Mutating an antibody Fv against a Trifolieae DRBM domain-containing protein

The target is a DRBM domain-containing protein from Trifolieae: MYKAQLQELCQRQMWNLPKYSTQQNGGLPHNPSFKASVVVNGVTFITSDAFKTTKEAQNQAALVAFTNLSSSPPSGTLSLHVFALFP

The starting heavy chain (HC) and light chain (LC), each numbered sequentially, are: VH: QVQLQESGPGLVKPSQTLSLTCTVSGDSRSVPQWNWIRQPPGKGLEYIGYIFRSGNANYNPSLKSRVTISRDTSKNQFSLKLSSVTAADTAVYYCASNELMYWGQGTLVTVSS VL: DVVMTQTPLSLPVTLGQPASISCKSSQSLVAGGGIILLNWFQQRPGQSPKRLISLVSNRDSGVPDRFSGSGSGTDFTLKISRVEAEDVGVYYCWQLLYARQTFGQGTKLEIK

Predicted structure:
């Protein structure tokens, strides 16, 4: 999952482990909605979309961070800078 | 500890392209994000834009048509190009990293005939 | 556009007295996960800016504890509990949520 890939990147770069924040963004009591952020080496990455679980939200924040901090974009991927900082 | 240093010409003629380089040194660990900021003499700070290590960049919309930020990972360097300059582009230019935690010393660029 | 408004623009303070600087955002700076994306900077005369506080209230390493930050999604405050001579300079708030990352106009702090 992307959280593990981000952790491995931080270890290779000798950075502190990623720090996640998650908050319920709305939804009904039985159908909640979550957004997340992650801080990596003093840089903040956020999710623009909401997700059904905290785990999904954090994994997506990790994807945003990993993609922007990686030297090589994943094969077949579009530019992700639009997804990282523009809600 | 990370050190940043701006370099480039201090004088640029109107209508030409301003070109600056930021060199990263000190702590051997890489910095994930690079920013350019400017400050006209006697005035406040203006954000120009950033680039991530991936090459993903974003710019202040007021400058977007004239600005390019690029990276050279082999030299730990990042550059700013601002085209079609006028006297309004005279400023001290700073590079910065990690959500502006680390700043360079700044370099004055004067746009004059 | 996000507009950052600082008050006051000029702040004369007696040495040893408290100082307070306000920063107001035209839009909420609350991001995903509840994080609030506002930083504070100090620029001493003739020097590069220096970050004091990240994410509303987190003092950077080496920043004296007389500096503190607080605020909500649109209204933010930087406080100096006892102003010292070295605190002279211009203070800026900066939001980093949107692509138009925007500084406030600056507050010039002077000793009277």
């Amino acid at each position: 999952m992307y959280k593990a890939q981000l952790q491995e990147l931080c270890q290779r770069q000798m950075w502190n482990l990623p720090k996640y924040s998650t908050q319920q963004n709305g939804g009904l009591p039985h159908n909640p909605s979550f957004k997340a952020s992650v801080v990596v080496n003093g840089v903040t990455f956020i999710t623009s979309d909401a997700f059904k679980t905290t785990k999904e939200a954090q994994n997506q924040a990790a994807l945003v961070a990993f993609t922007n901090l990686s030297s090589s974009p994943p094969s077949g991927t579009l530019s992700l800078h639009v997804f990282a900082l523009f809600p | 500890q990370v050190q940043l240093q701006e370099s480039g010409p201090g004088l640029v003629k109107p209508s030409q392209t301003l070109s600056l380089t930021c060199t990263v040194s000190g702590d051997s660990r890489s910095v994930p994000q690079w920013n350019w900021i400017r400050q006209p003499p006697g005035k406040g700070l203006e954000y120009i834009g950033y680039i991530f290590r991936s090459g993903n960049a974003n710019y202040n919309p007021s400058l977007k048509s004239r600005v390019t930020i690029s990276r050279d990972t082999s030299k730990n360097q990042f550059s700013l190009k601002l085209s079609s300059v006028t006297a309004a582009d005279t400023a001290v230019y700073y590079c910065a990293s990690n959500e502006l935690m680390y700043w360079g010393q700044g370099t004055l660029v004067t746009v004059s005939s | 556009d996000v507009v950052m408004t600082q008050t006051p623009l000029s702040l004369p303070v007696t040495l040893g007295q408290p100082a307070s600087i306000s920063c107001k955002s035209s839009q909420s700076l609350v991001a995903g996960g509840g994080i609030i994306l506002l930083n504070w900077f100090q620029q001493r005369p003739g020097q590069s800016p220096k970050r004091l506080i990240s994410l509303v209230s987190n003092r950077d390493s080496g920043v004296p504890d007389r500096f503190s930050g607080s605020g909500s999604g649109t209204d933010f405050t930087l406080k100096i509990s006892r102003v010292e001579a070295e605190d002279v300079g211009v203070y800026y708030c900066w939001q980093l949520l949107y692509a138009r990352q925007t500084f406030g106009q600056g507050t010039k702090l002077e000793i009277k």

All structures and effects described here are computed by a model, so they are plausible predictions that no measurement has confirmed.

The first mutant, HC Q33M/Y50W, decreases predicted affinity, leaving the starting design as the incumbent, the best so far. Methionine rests against target V43 as glutamine did, while the larger ring at HC 50 moves from target L85 to F86. HC E99 also stops packing against target T44, but the contacts reveal no clear cause.

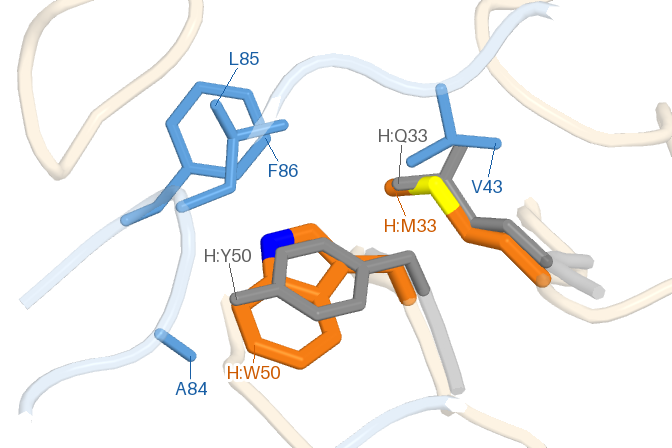
HC Q33M/Y50W beside target V43, L85 and F86, with old side chains gray, new ones orange and target residues blue. Throughout, dashed lines are the polar contacts of just the one model drawn; the discussion ignores those that don't recur across predictions.

With LC G34Y/L37H, predicted affinity decreases sharply. In the incumbent, the LC G34 backbone hydrogen-bonds to target Q23 and LC L37 lies against target T44. The mutant cannot be placed reliably on the target. The loop may need glycine's flexibility, or polar histidine may be a poor substitute for leucine.

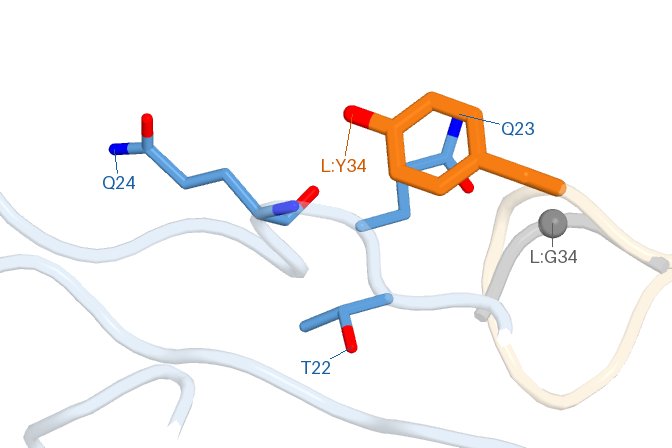
LC G34Y, overlaid on the incumbent's pose, near target T22, Q23 and Q24.

LC L55I/L97F decreases predicted affinity. LC 55 loses its faint touch on target T44, while phenylalanine at LC 97 presses against target I46 and F86, where leucine only grazed I46 and L85. Added contact evidently does not guarantee improvement.

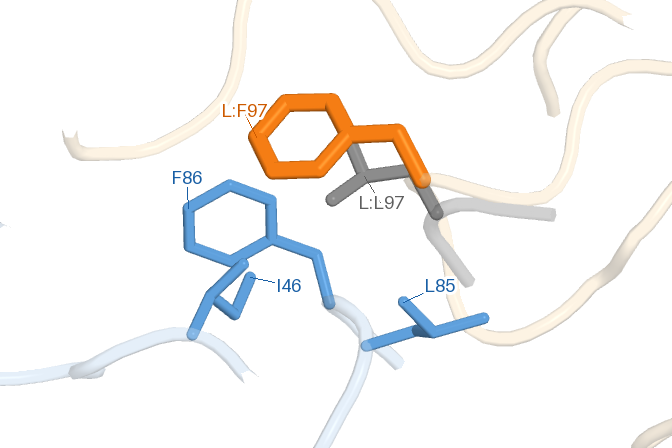
LC L97F with target I46, L85 and F86.

Next comes HC P32N with LC G33T, and predicted affinity decreases steeply. HC P32 had rested on target W15 and L69, and LC G33 had shared a backbone hydrogen bond with target K35. No dependable pose remains. Polar asparagine may suit that hydrophobic patch poorly, though threonine could also disturb the LC loop.

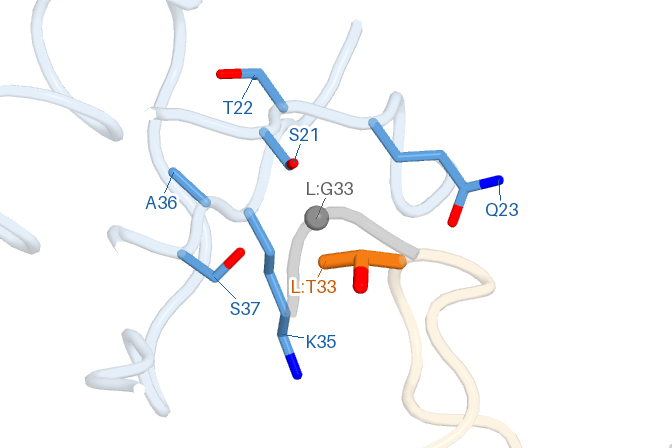
LC G33T, overlaid on the incumbent's pose, near target Q23, K35 and S37.

HC P32L with LC L37F increases predicted affinity and becomes the incumbent. Leucine keeps proline's contacts with target W15 and L69 and also reaches V40, N41 and V43. Phenylalanine adds target I46 to the existing T44 contact, and HC R29 gains a hydrogen bond to the target Q13 backbone. Fuller hydrophobic packing probably helps, though neither mutation is tested alone.

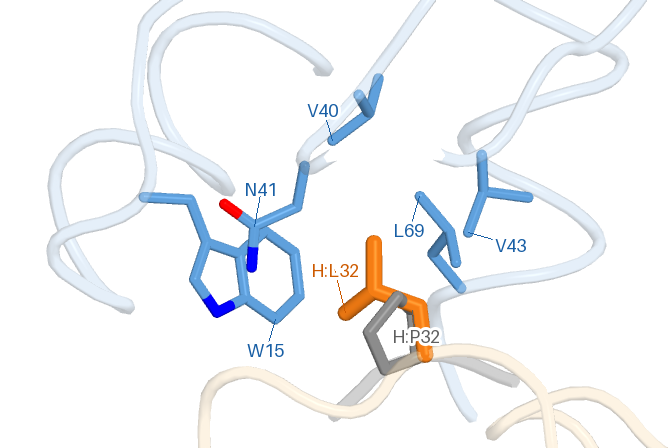
HC P32L among target W15, V40, N41, V43 and L69.

For HC R29Y/N98V, predicted affinity decreases greatly. HC R29 and HC N98 had hydrogen-bonded to the target backbone at Q13 and N41, respectively. Valine's side chain cannot make such a bond, and tyrosine differs from arginine in shape and charge, but without a trustworthy pose these explanations are tentative.

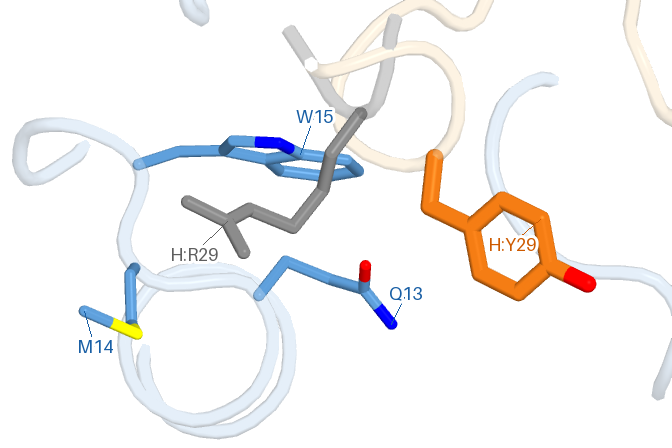
HC R29Y, overlaid on the incumbent's pose, near target Q13, M14 and W15.

Predicted affinity increases with HC L32V/F52M, and both mutations carry forward. Valine gives up target V40 and N41 but holds W15, V43 and L69, suggesting that a compact hydrophobic residue is enough. Flexible methionine retains target F45 and N68 and trades V43 for V82. HC Y50 also reaches target V82, and HC E99 gains target G42 and F83.

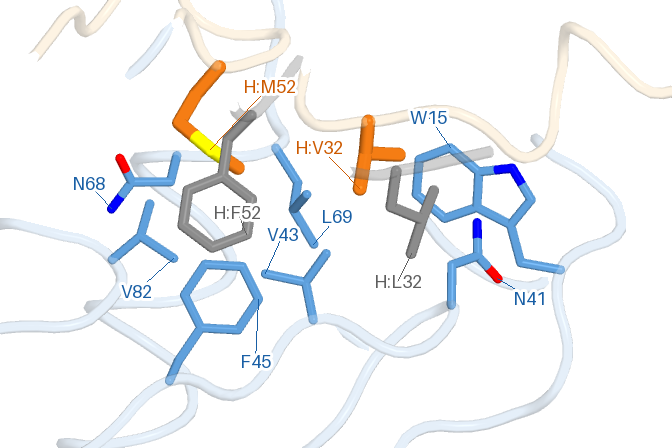
HC L32V/F52M with target W15, V43, F45, N68, L69 and V82.

Pairing HC V32D with LC Q101G brings a large decrease in predicted affinity. The model finds no convincing complex. Aspartate would put a charge against target W15, V43 and L69, where shedding its water is probably costly, and glycine removes the side chain that met target F83.

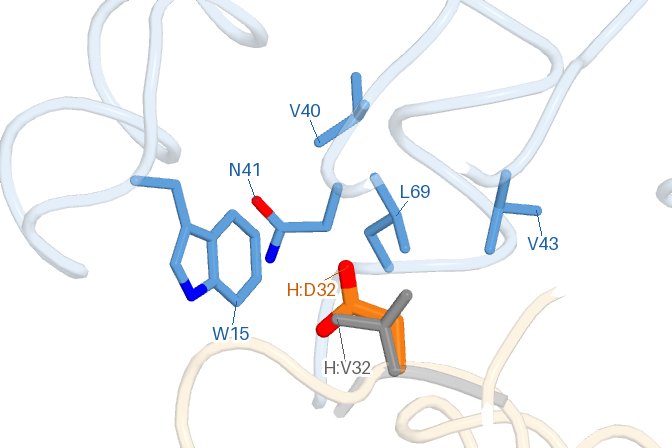
HC V32D, overlaid on the incumbent's pose, near target W15, V43 and L69.

HC R53Y with LC L97K leaves predicted affinity about the same, so the incumbent stays. Tyrosine preserves arginine's hydrogen bond to target Q13 and its packing on W15 and L69, so a positive charge seems unnecessary here. Hydrogen bonds from HC 53 to the target backbone at N68 and L69 disappear, as does the one from LC 97 to target L85, at no evident net cost.

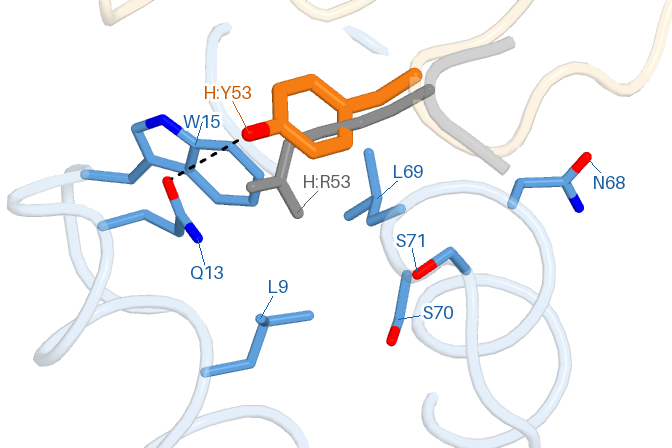
HC R53Y beside target Q13, W15, N68 and L69.

After LC G33W/L55H, predicted affinity is essentially unchanged, and neither mutation is kept. The backbone hydrogen bond at LC 33 shifts from target S21 to Q23, and tryptophan lies across Q23, K35 and I46. LC A31 loses target I46, perhaps offsetting that gain, while LC 55 still only brushes target T44.

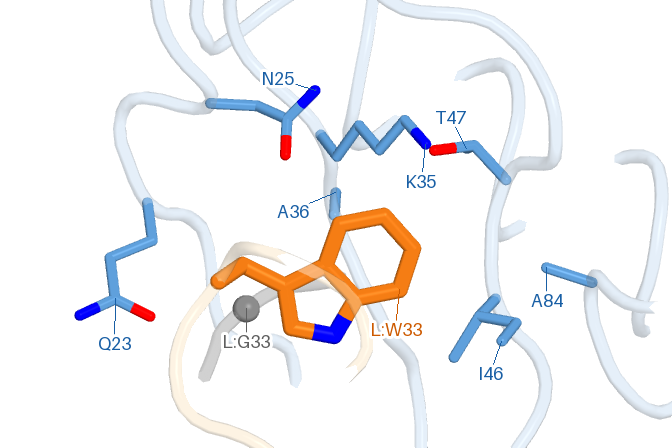
LC G33W near target Q23, K35 and I46, with the incumbent overlaid on the mutant's pose.

HC S30L/Y50M strongly decreases predicted affinity. HC 30 keeps its backbone hydrogen bond to target N41, but methionine loses tyrosine's packing on target V82 and F83, and HC R53 loses bonds to the target backbone. Those bonds were dispensable in the HC R53Y mutant, so the missing ring may matter more, although the contacts do not fully explain the drop.

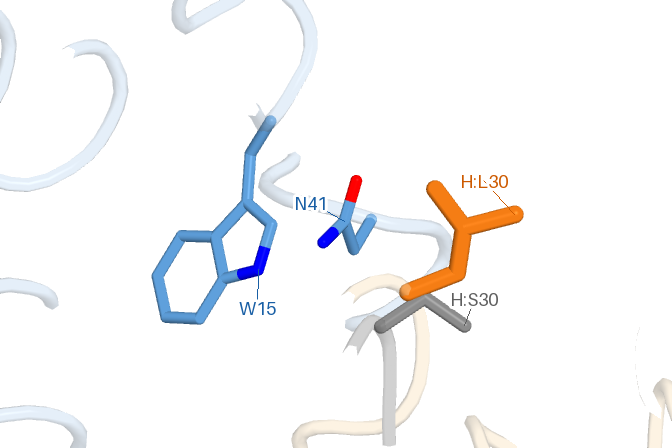
HC S30L beside target W15 and N41.

Under LC I35G/L97F, predicted affinity decreases. Glycine removes light contacts with target S37 and T44 and may loosen the loop. Phenylalanine meets target I46, but leucine's backbone bond to target L85 is gone. Both mutants containing LC L97F thus reach target I46 without a net benefit.

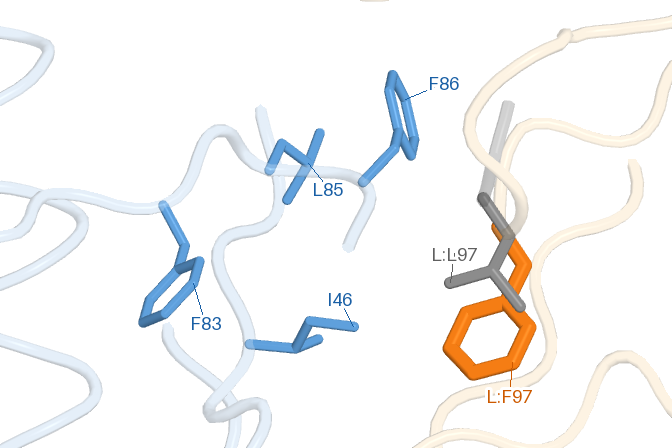
LC L97F with target I46, F83, L85 and F86.

Combining HC S54T with LC L97M decreases predicted affinity markedly. Serine had hydrogen-bonded to the target backbone at T67 and N68, whereas threonine merely packs against N68, L69 and S71. Its extra methyl group may crowd a closely fitted turn, as neighboring HC M52 and HC R53 also lose contacts with target N68. Meanwhile, methionine at LC 97 only skims target A84 and L85, without leucine's backbone bond.

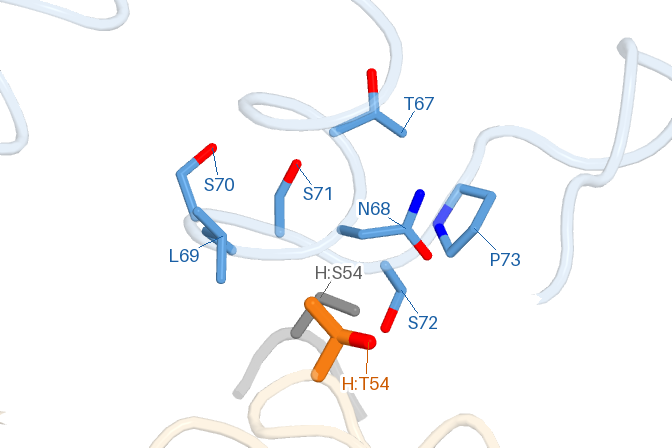
HC S54T beside target T67, N68, L69 and S71.

The mutant HC V32P/E99N shows a steep decrease in predicted affinity, with no reliable pose. Glutamate had hydrogen-bonded to both the backbone and side chain of target T44, which shorter, neutral asparagine may fail to reach. Proline replaces the valine on target W15, V43 and L69. Because the starting design docks with that proline, suspicion leans toward HC E99N.

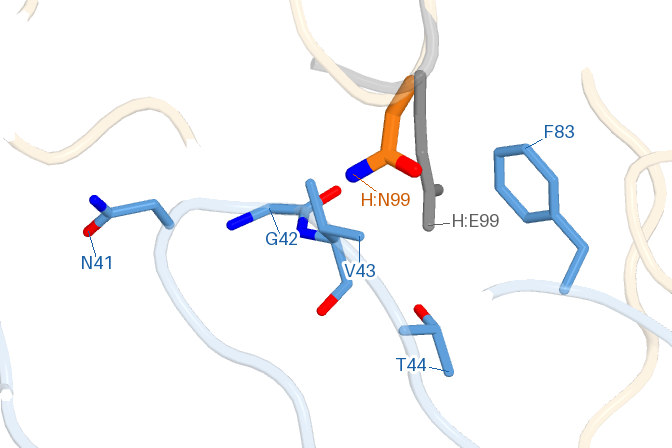
HC E99N, overlaid on the incumbent's pose, near target G42, V43, T44 and F83.

With HC Y50L and LC Y98I, predicted affinity decreases greatly. The HC tyrosine had contacted target V82 and F83, and the LC tyrosine target L85. The mutant's placement is too uncertain to show new contacts. Every mutant replacing HC Y50 has fared worse, though always with a second mutation present.

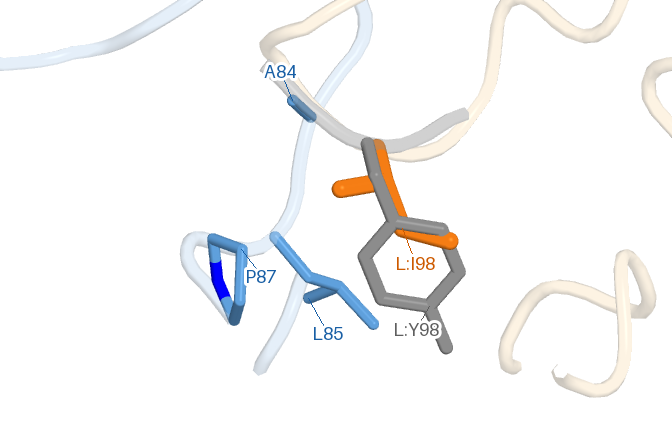
LC Y98I, overlaid on the incumbent's pose, near target A84, L85 and P87.

LC F37L/Y98N increases predicted affinity and becomes the incumbent. The restored leucine keeps target T44 but releases I46 and F83, and asparagine gives up tyrosine's contact with target L85. Elsewhere, HC R29 gains a hydrogen bond to target Q13 and HC Q33 returns to target V43. The local losses do not explain the improvement; the Fv may simply settle better across the rest of the site.

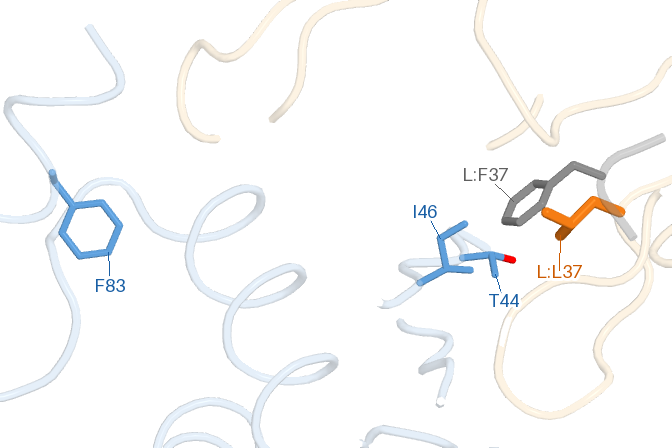
LC F37L with target T44, I46 and F83.

This last mutant is the best design overall, with a confidently modelled interface and a large increase in predicted affinity over the start. It carries HC P32V/F52M and LC Y98N: VH: QVQLQESGPGLVKPSQTLSLTCTVSGDSRSVVQWNWIRQPPGKGLEYIGYIMRSGNANYNPSLKSRVTISRDTSKNQFSLKLSSVTAADTAVYYCASNELMYWGQGTLVTVSS VL: DVVMTQTPLSLPVTLGQPASISCKSSQSLVAGGGIILLNWFQQRPGQSPKRLISLVSNRDSGVPDRFSGSGSGTDFTLKISRVEAEDVGVYYCWQLLNARQTFGQGTKLEIK

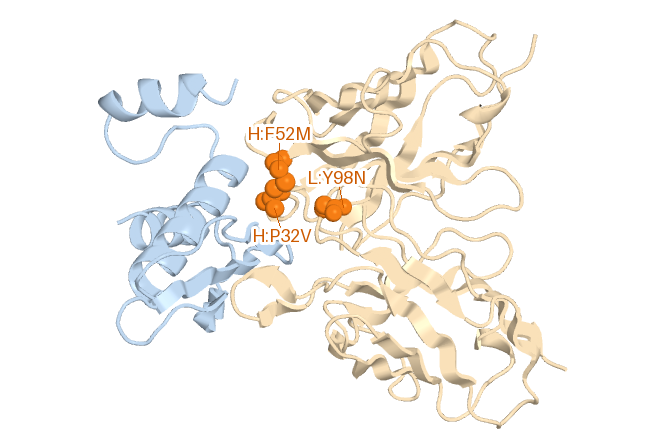
The final complex, with the target pale blue, the binder pale orange and side chains that differ from the start as orange spheres.

Against this target, the predictions favor a compact hydrophobic residue at HC 32 for target W15, V43 and L69, with methionine at HC 52 against target F45 and N68. Arginine or tyrosine at HC 53 can cover target W15 and L69. Around this core, they favor keeping the polar side chains that bond to the target: HC R29 to target Q13, HC S54 to target T67 and N68, HC N98 to target N41, and HC E99 to target T44. Leucine suffices at LC 37, also against target T44.

The predictions disfavor polar or charged residues at HC 32, branching at HC 54, phenylalanine at LC 97, and replacing HC Y50 or LC G34. Extra contact with the target's tail, from V82 to P87, brings no consistent benefit. Since all mutations come in pairs, each single-position preference remains an inference.